# Design review: a minibinder against a Pseudomonas DUF6957 domain-containing protein

The binder covers a mostly helical surface of a Pseudomonas DUF6957 domain-containing protein, where a tryptophan and several aliphatic side chains form a nonpolar strip bordered by glutamates.

Target sequence: MSAILLELEDLLYGGGEPMNGFSGEIWEAEVEALLSFPNKPFCLVRDWRIIEIEVDDAYRKSLAEDGLMPFVLYARSVVMHSTGKRQPNDWVRSTFQRSLTRDYVFESVNTAYVLIGRGVRKKGSGRAVCSIGR

Starting design, a helical minibinder of 67 residues: NELKELYKKILAEEDLEKLRGYLKEFFKAFLAYHRKQQQGLDPGSPEYQEYMKLFQEVAEIYYRVFQ

The two are predicted to dock like this:
Amino acid sequence: MSAILLELEDLLYGGGEPMNGFSGEIWEAEVEALLSFPNKPFCLVRDWRIIEIEVDDAYRKSLAEDGLMPFVLYARSVVMHSTGKRQPNDWVRSTFQRSLTRDYVFESVNTAYVLIGRGVRKKGSGRAVCSIGR
Amino acid sequence: NELKELYKKILAEEDLEKLRGYLKEFFKAFLAYHRKQQQGLDPGSPEYQEYMKLFQEVAEIYYRVFQ
Repeated sequence: MSAILLELEDLLYGGGEPMNGFSGEIWEAEVEALLSFPNKPFCLVRDWRIIEIEVDDAYRKSLAEDGLMPFVLYARSVVMHSTGKRQPNDWVRSTFQRSLTRDYVFESVNTAYVLIGRGVRKKGSGRAVCSIGR
Repeated sequence: NELKELYKKILAEEDLEKLRGYLKEFFKAFLAYHRKQQQGLDPGSPEYQEYMKLFQEVAEIYYRVFQ
């Protein structure tokens, strides 16, 4: 089994540093997303992980100049997407993080994700993350 | 209309359990309305802007009282 396939299995199914996520009812998560980002689509997700992409300092500085951090979100289960771009029970992988509010509103450039329930934070390579869904 | 009627109930209600119920009803109705509007709404319409303002006012009440 190739090293990249082993890393991918770890990203998708392995453990990591525990995070608590949003613990209220679904409608409360929708309200939170809409209030925080009224002009951005939002997506509620379960079974999620925040993956820190291992990058060198020059790349990290380049992202920071664009207001981005080297984190991406992977979630195995979409609860709902505000415009219908994702269907319930789809998986999703985000682009780079712009912000993370209260440890459960993960903002990418185009989408605000509300992270429902417990999840994990972990490290991964850009190559492994790009292989998700192949 | 339903959203404005719920808003009036929210402003008048002193019982926290009933108030939470009205807030839940309001938000569920508003989220359904908002979901339909994302499918082809003109965001500049006076009706939509009025309802977004109402949403923000009700959300402020919810967070002030229950947070």

The target's strip consists of W27, V31, L34 and L35, with E25, E28, E30 and E32 around it. The binder meets it with helices 2 and 3. Binder residues F27, F30, F55, A59 and Y62 lie against the strip, while R20, K24 and R35 form salt bridges with target E28, E25 and E30, respectively.

All structures here, and all effects on binding, are computational predictions rather than measurements. Each round applies its replacements to the working design, meaning the best one so far.

## Round 1: K8R/L31F

In the K8R/L31F variant, predicted recognition of the target improves over the starting design. Binder L31, on helix 2, touches only target E30, whereas F31 also reaches V31, L34 and F42. The ring plausibly fills nonpolar space that leucine leaves open, although its effect is not separated from that of K8R. Position 8, on helix 1, makes no steady contact with either side chain, and binder K28 eases off target W27. Both replacements are carried forward.

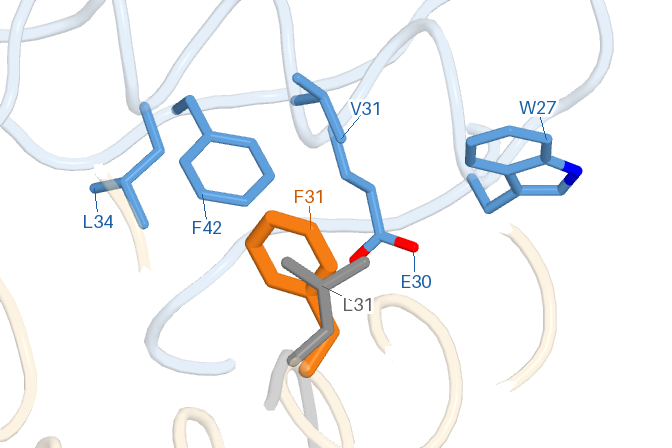
L31F beside target W27, E30, V31, L34 and F42, with the old side chain in gray, the new one in orange and target residues in blue. These views use one predicted model apiece and draw its polar contacts as dashes; the discussion ignores those that don't recur across predictions.

## Round 2: F31V/Y63L

The computed binding outlook for F31V/Y63L is likely negative. Valine at binder position 31 keeps target E30 and F42 but loses V31 and L34, which suggests it is too short for the site. On helix 3, Y63 only grazes target E32, and L63 rests on L35 instead. The salt bridges from binder K24 and R35 also disappear. Neither replacement is kept.

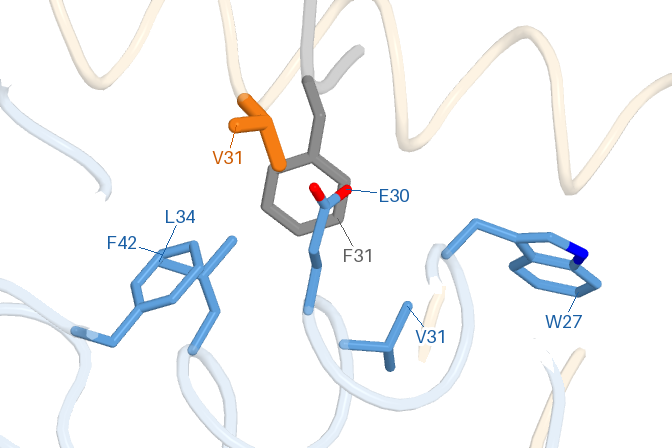
F31V with target W27, E30, V31, L34 and F42.

## Round 3: Y48F/A59V

Under Y48F/A59V, interaction with the target is predicted to be strongly disfavored. Both positions are on helix 3. Without its hydroxyl, residue 48 loses a faint contact with target P38 and N39. V59 keeps alanine's contact with target L35 and adds V31, but binder F55 comes away from L35. The branched valine may crowd a snug junction, though either replacement could be responsible, and both are dropped.

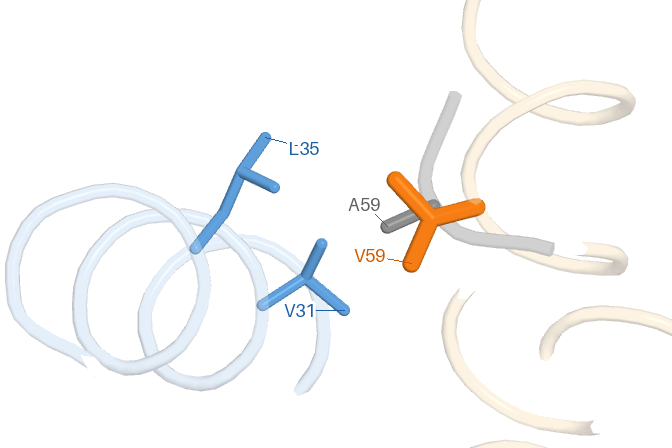
A59V with target V31 and L35.

## Round 4: R20L/F27I

In the R20L/F27I variant, modeled recognition is poorer. Leucine cannot maintain the salt bridge from helix 2 to target E28, and the bridge between binder K24 and target E25 goes too. I27 touches target W27 and V31, as F27 does. New contacts from binder Y63 to target V31 and from binder Q67 to target E28 apparently fail to compensate, and the working design stands.

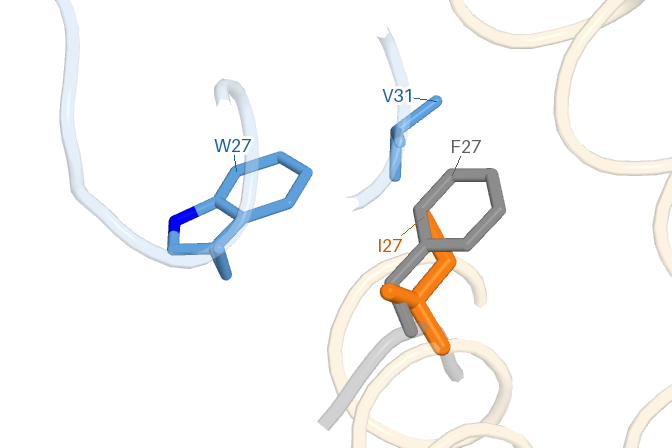
F27I with target W27 and V31.

## Round 5: L23D/K24R

With L23D/K24R in place, the binder is expected to underperform the working design by a wide margin. The variant cannot be placed reliably on the target, so its contacts are unknown. In the working design, L23 skims target W27, while K24 lies against that ring and pairs with E25. Arginine preserves the positive charge, but aspartate may be poorly tolerated beside a tryptophan on an acidic surface. The pair is discarded.

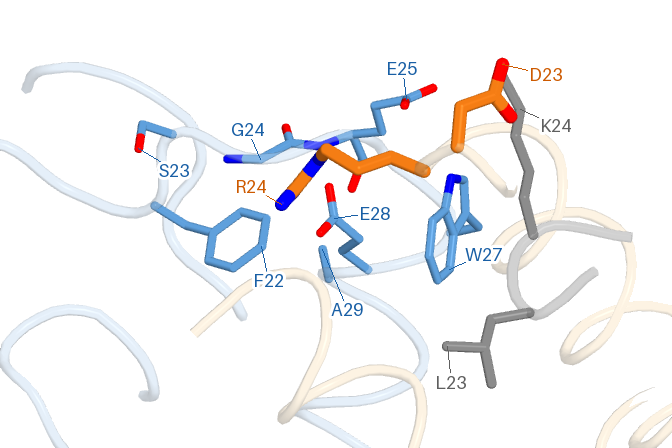
L23D and K24R laid onto the earlier design's pose, near target E25, W27 and E28.

## Round 6: F31A/H34R

Under F31A/H34R, the predicted interface becomes much weaker. Alanine retains only a glancing contact with target E30, presumably leaving the ring's site empty. Further along helix 2, R34 keeps histidine's contact with target L34, reaches N39 and hydrogen-bonds to the P38 backbone. Binder Y48 gains a hydrogen bond to target N39, but K24 and R35 lose their salt bridges. The variant is set aside.

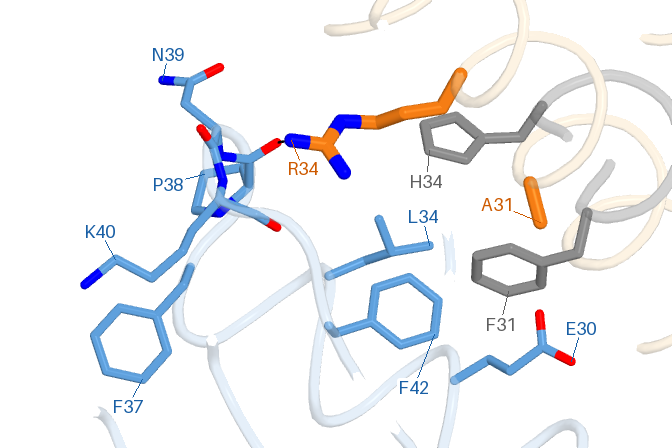
F31A and H34R with target E30, L34, P38, N39 and F42.

## Round 7: A32P/H34R/P43L

In the A32P/H34R/P43L variant, predicted recognition is far poorer than in the working design. R34 touches target P38 as well as L34, while binder F31 loses target F42 and picks up W27. Binder position 32 and loop position 43 have no steady target contact before or after. Proline lacks the backbone hydrogen that a helix needs, so distortion of helix 2 by P32 is one reasonable explanation. None of the replacements is retained.

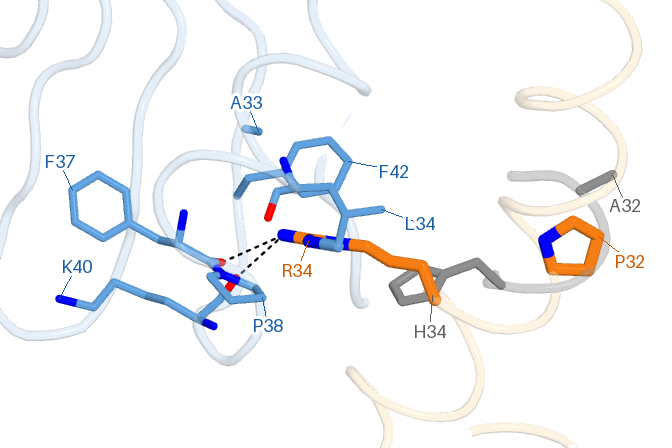
A32P and H34R with target L34, P38 and F42.

## Round 8: E17A/K28E/Y63K

For E17A/K28E/Y63K, the computed binding outlook is likely positive. On helix 2, position 17 stays clear of the target, and E28 settles against target W27, which K28 only brushes. K63 trades tyrosine's marginal contact with target E32 for packing against L35, though it comes near the like-charged target R102. These mixed contacts do not clearly explain the gain. All three replacements enter the working design.

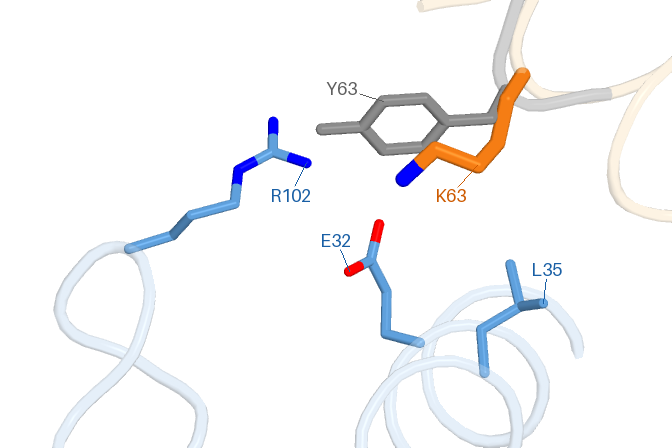
Y63K with target E32, L35 and R102.

## Round 9: M52Y/Q56L

Under M52Y/Q56L, interaction with the target is predicted to be favored. On helix 3, Y52 takes over methionine's contact with target L34, and L56 lightly touches L35 where glutamine has no steady partner. Binder Q39 also gains a contact with target T83. A rigid ring and an added nonpolar side chain may cover this end of the strip better, though their contributions cannot be told apart. Both are carried forward.

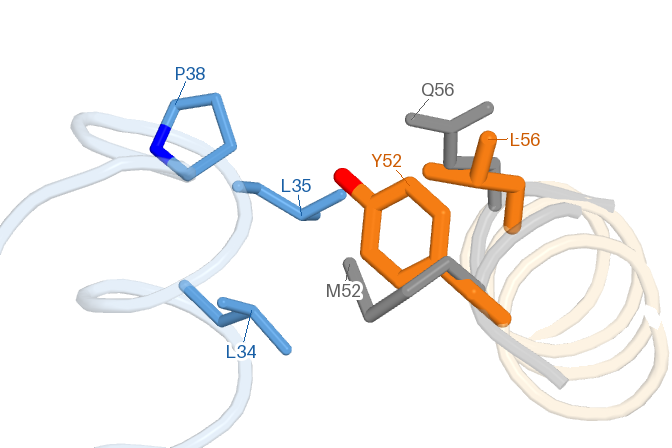
M52Y and Q56L with target L34, L35 and P38.

## Round 10: K4E/Q38N/L41G

In the K4E/Q38N/L41G variant, modeled recognition is about unchanged. N38, on helix 2, meets target T83 as glutamine does, so the shorter amide appears adequate. Position 4 on helix 1 and position 41 in the loop make no lasting target contact in either form. With no clear gain, the working design stays as it is.

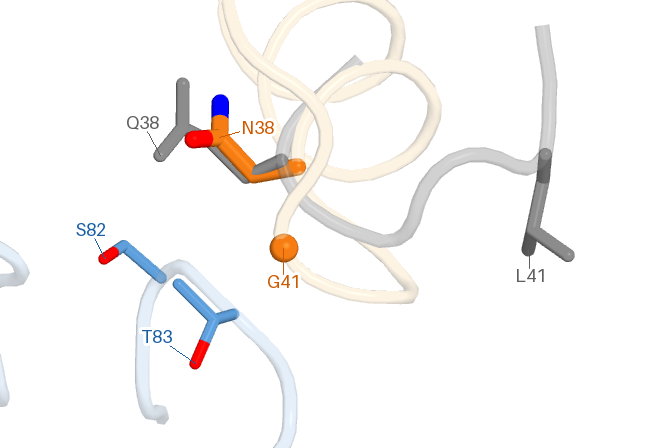
Q38N and L41G with target S82 and T83.

## Round 11: K24E/Y52Q/K63D

With K24E/Y52Q/K63D in place, the binder is predicted to fall far short of the working design. E24 still lies against target W27 but loses the salt bridge to E25, which it would now tend to repel. Q52 gives up target L34, as does binder F30, and binder R20 loses its own bridge to E25. D63 sits more firmly on target L35 than lysine does, yet brings further negative charge toward an acidic face. The set is dropped.

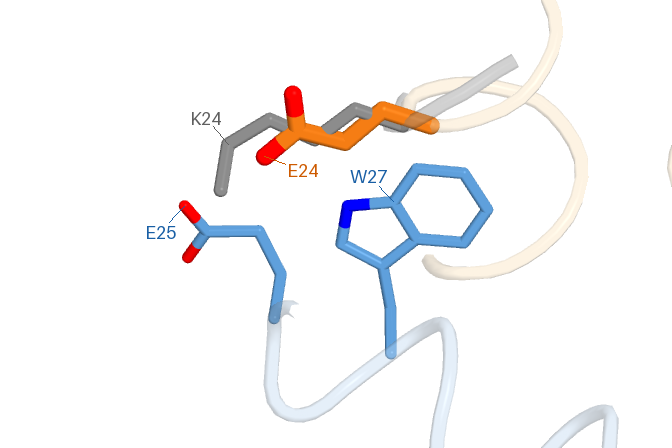
K24E with target E25 and W27.

## Round 12: F27L/F31Q/Y62R

Under F27L/F31Q/Y62R, the interface is expected to become much weaker, and no trustworthy bound arrangement emerges. In the working design, these aromatic side chains together cover target W27, V31, L34 and F42, and Y62 hydrogen-bonds to E28. Exchanging them for smaller, polar or charged groups probably dismantles the nonpolar center of the interface. The rings stay.

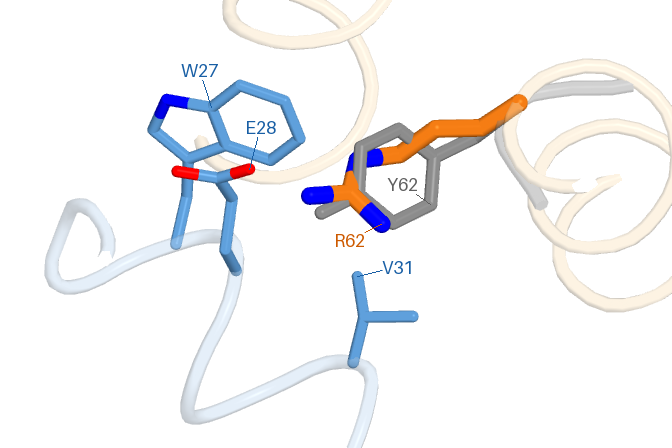
Y62R laid onto the earlier design's pose, with target W27, E28 and V31.

## Round 13: F31M/Q38T

In the F31M/Q38T variant, computed recognition is poorer than in the working design. Methionine holds target E30, V31 and L34 but misses F42, so a flexible chain may be only a partial substitute for the ring. T38 merely skims target S82 and T83, where glutamine rests against T83, and binder K24 loses its salt bridge. Neither replacement is adopted.

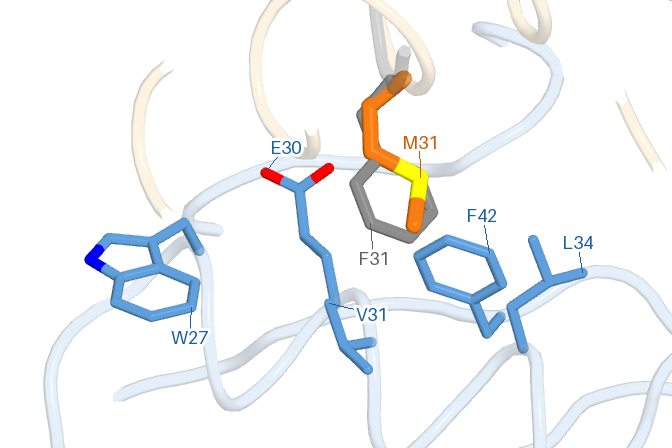
F31M with target W27, E30, V31, L34 and F42.

## Round 14: F30V/R35Y

The predicted binding outlook for F30V/R35Y is strongly negative. On helix 2, the shorter V30 no longer reaches target L34. Y35 keeps arginine's contact with target M80 and adds S82, but cannot form the salt bridge to E30. Binder F31 also loses target F42, and Q38 and Q39 leave T83, suggesting that this stretch of helix sits less well. The working design is unchanged.

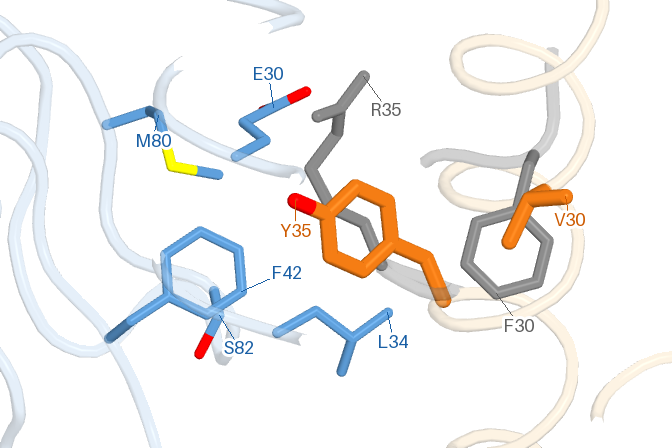
F30V and R35Y with target E30, L34, F42, M80 and S82.

## Round 15: F31L/K63N

Under F31L/K63N, interaction with the target is predicted to be disfavored. Leucine touches target W27 and E30 but gives up V31, L34 and F42. N63, like lysine, only brushes target L35. The visible loss is therefore at position 31, consistent with round 1, although removing the charge at 63 may also matter. Both replacements are left behind.

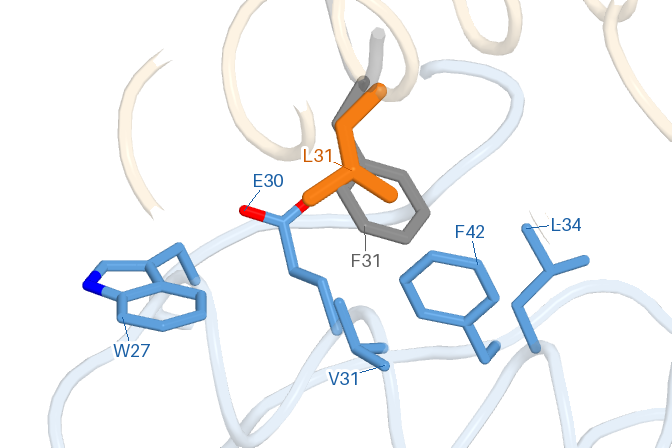
F31L with target W27, E30, V31, L34 and F42.

## Round 16: L23I/F31L/K63Y

In the L23I/F31L/K63Y variant, modeled recognition is poorer. L31 contacts only target E30, and I23 loses leucine's light touch on W27. Y63 hydrogen-bonds to target E32 and lies against L35, but binder K24 loses its salt bridge and Y62 its packing against target E28. The gains at 63 seem insufficient to offset these losses, and the variant is not kept.

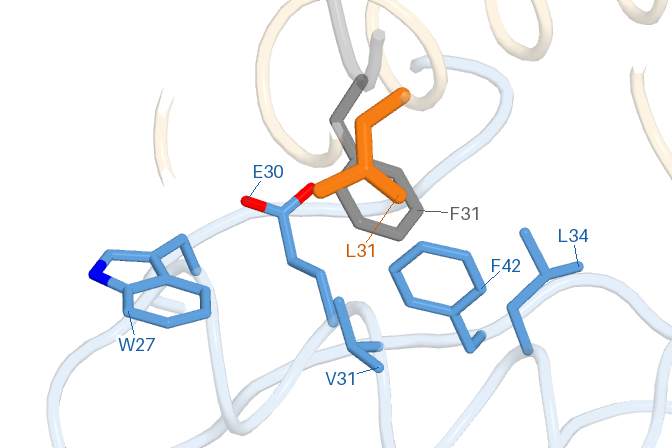
F31L beside target W27, E30, V31, L34 and F42.

## Round 17: R20N/F31W

With R20N/F31W in place, the binder is expected to underperform the working design severely. Its position on the target is too uncertain for contacts to be read. Asparagine lacks the charge and length with which R20 bridges target E25 and E28, and tryptophan may be too bulky for the site around target L34 and F42. Either could account for the result, and neither is retained.

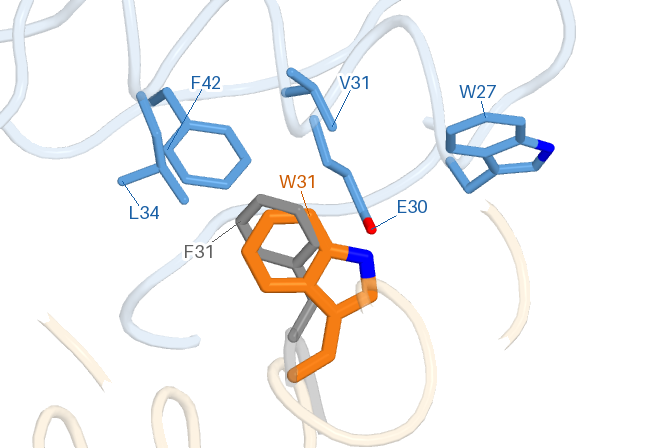
F31W with target W27, E30, V31, L34 and F42.

## Round 18: F31Y/Q38E

Under F31Y/Q38E, the modeled interface becomes much weaker. Y31 keeps target E30 and F42 but exchanges V31 and L34 for M80 and S82, perhaps because its hydroxyl is hard to bury. E38 still touches target T83 while adding negative charge. Binder Y52 gains target P38, but Q39 leaves T83, and the K24 and R35 salt bridges break. The working design is retained.

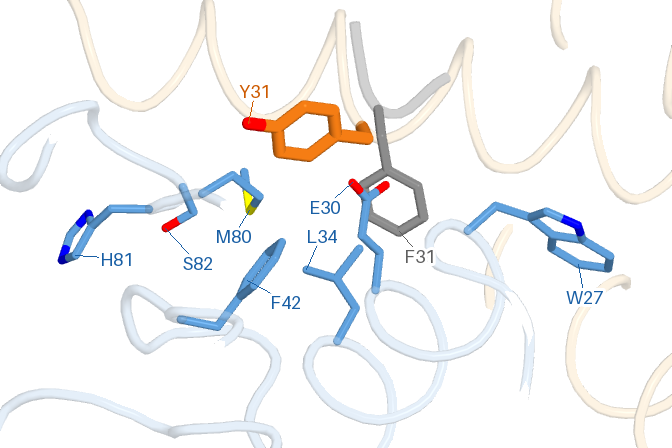
F31Y with target E30, L34, F42, M80 and S82.

## The resulting design: K8R/E17A/K28E/L31F/M52Y/Q56L/Y63K

The best design overall is the one from round 9, which also carries the replacements of rounds 1 and 8. Its predicted binding is far better than that of the starting design, and its interface is modeled with confidence.

Final sequence: NELKELYRKILAEEDLAKLRGYLKEFFEAFFAYHRKQQQGLDPGSPEYQEYYKLFLEVAEIYKRVFQ

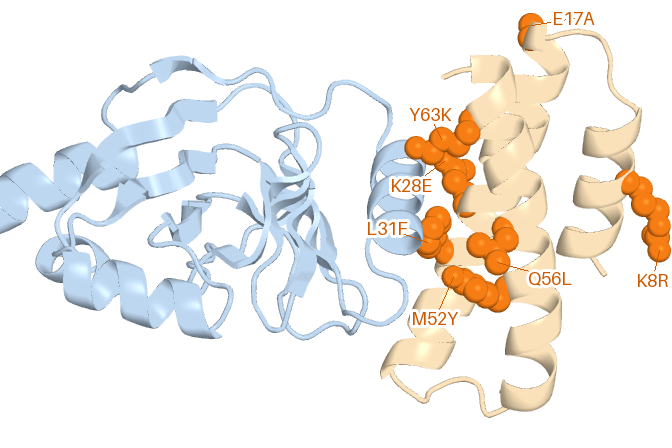
The whole final complex, with the target in pale blue, the binder in pale orange and side chains that differ from the start as orange spheres.

## What this target wants from a binder

The predictions favor aromatic cover over the nonpolar strip. Binder F27 and Y62 cover target W27 and V31, F30 and Y52 meet L34, and F55 spans V31, L34 and L35, with the small A59 beside it on L35. At binder position 31 they favor phenylalanine, the only side chain tried that is seen to touch target E30, V31, L34 and F42 together.

Around the strip, they favor long, positive side chains facing the glutamates: binder R20 with target E25 and E28, K24 with E25, and R35 with E30. The Y62 hydroxyl adds a hydrogen bond to target E28, and neutral amides at binder positions 38 and 39 suit target T83.

Because every round combines replacements, preferences at single positions remain inferences. With that limit, the predictions argue against smaller, larger or more polar residues at 31, loss of the other interface rings, extra bulk at 59, proline within helix 2, acidic residues at 23 or 24, and removal of the positive charge at 20, 24 or 35.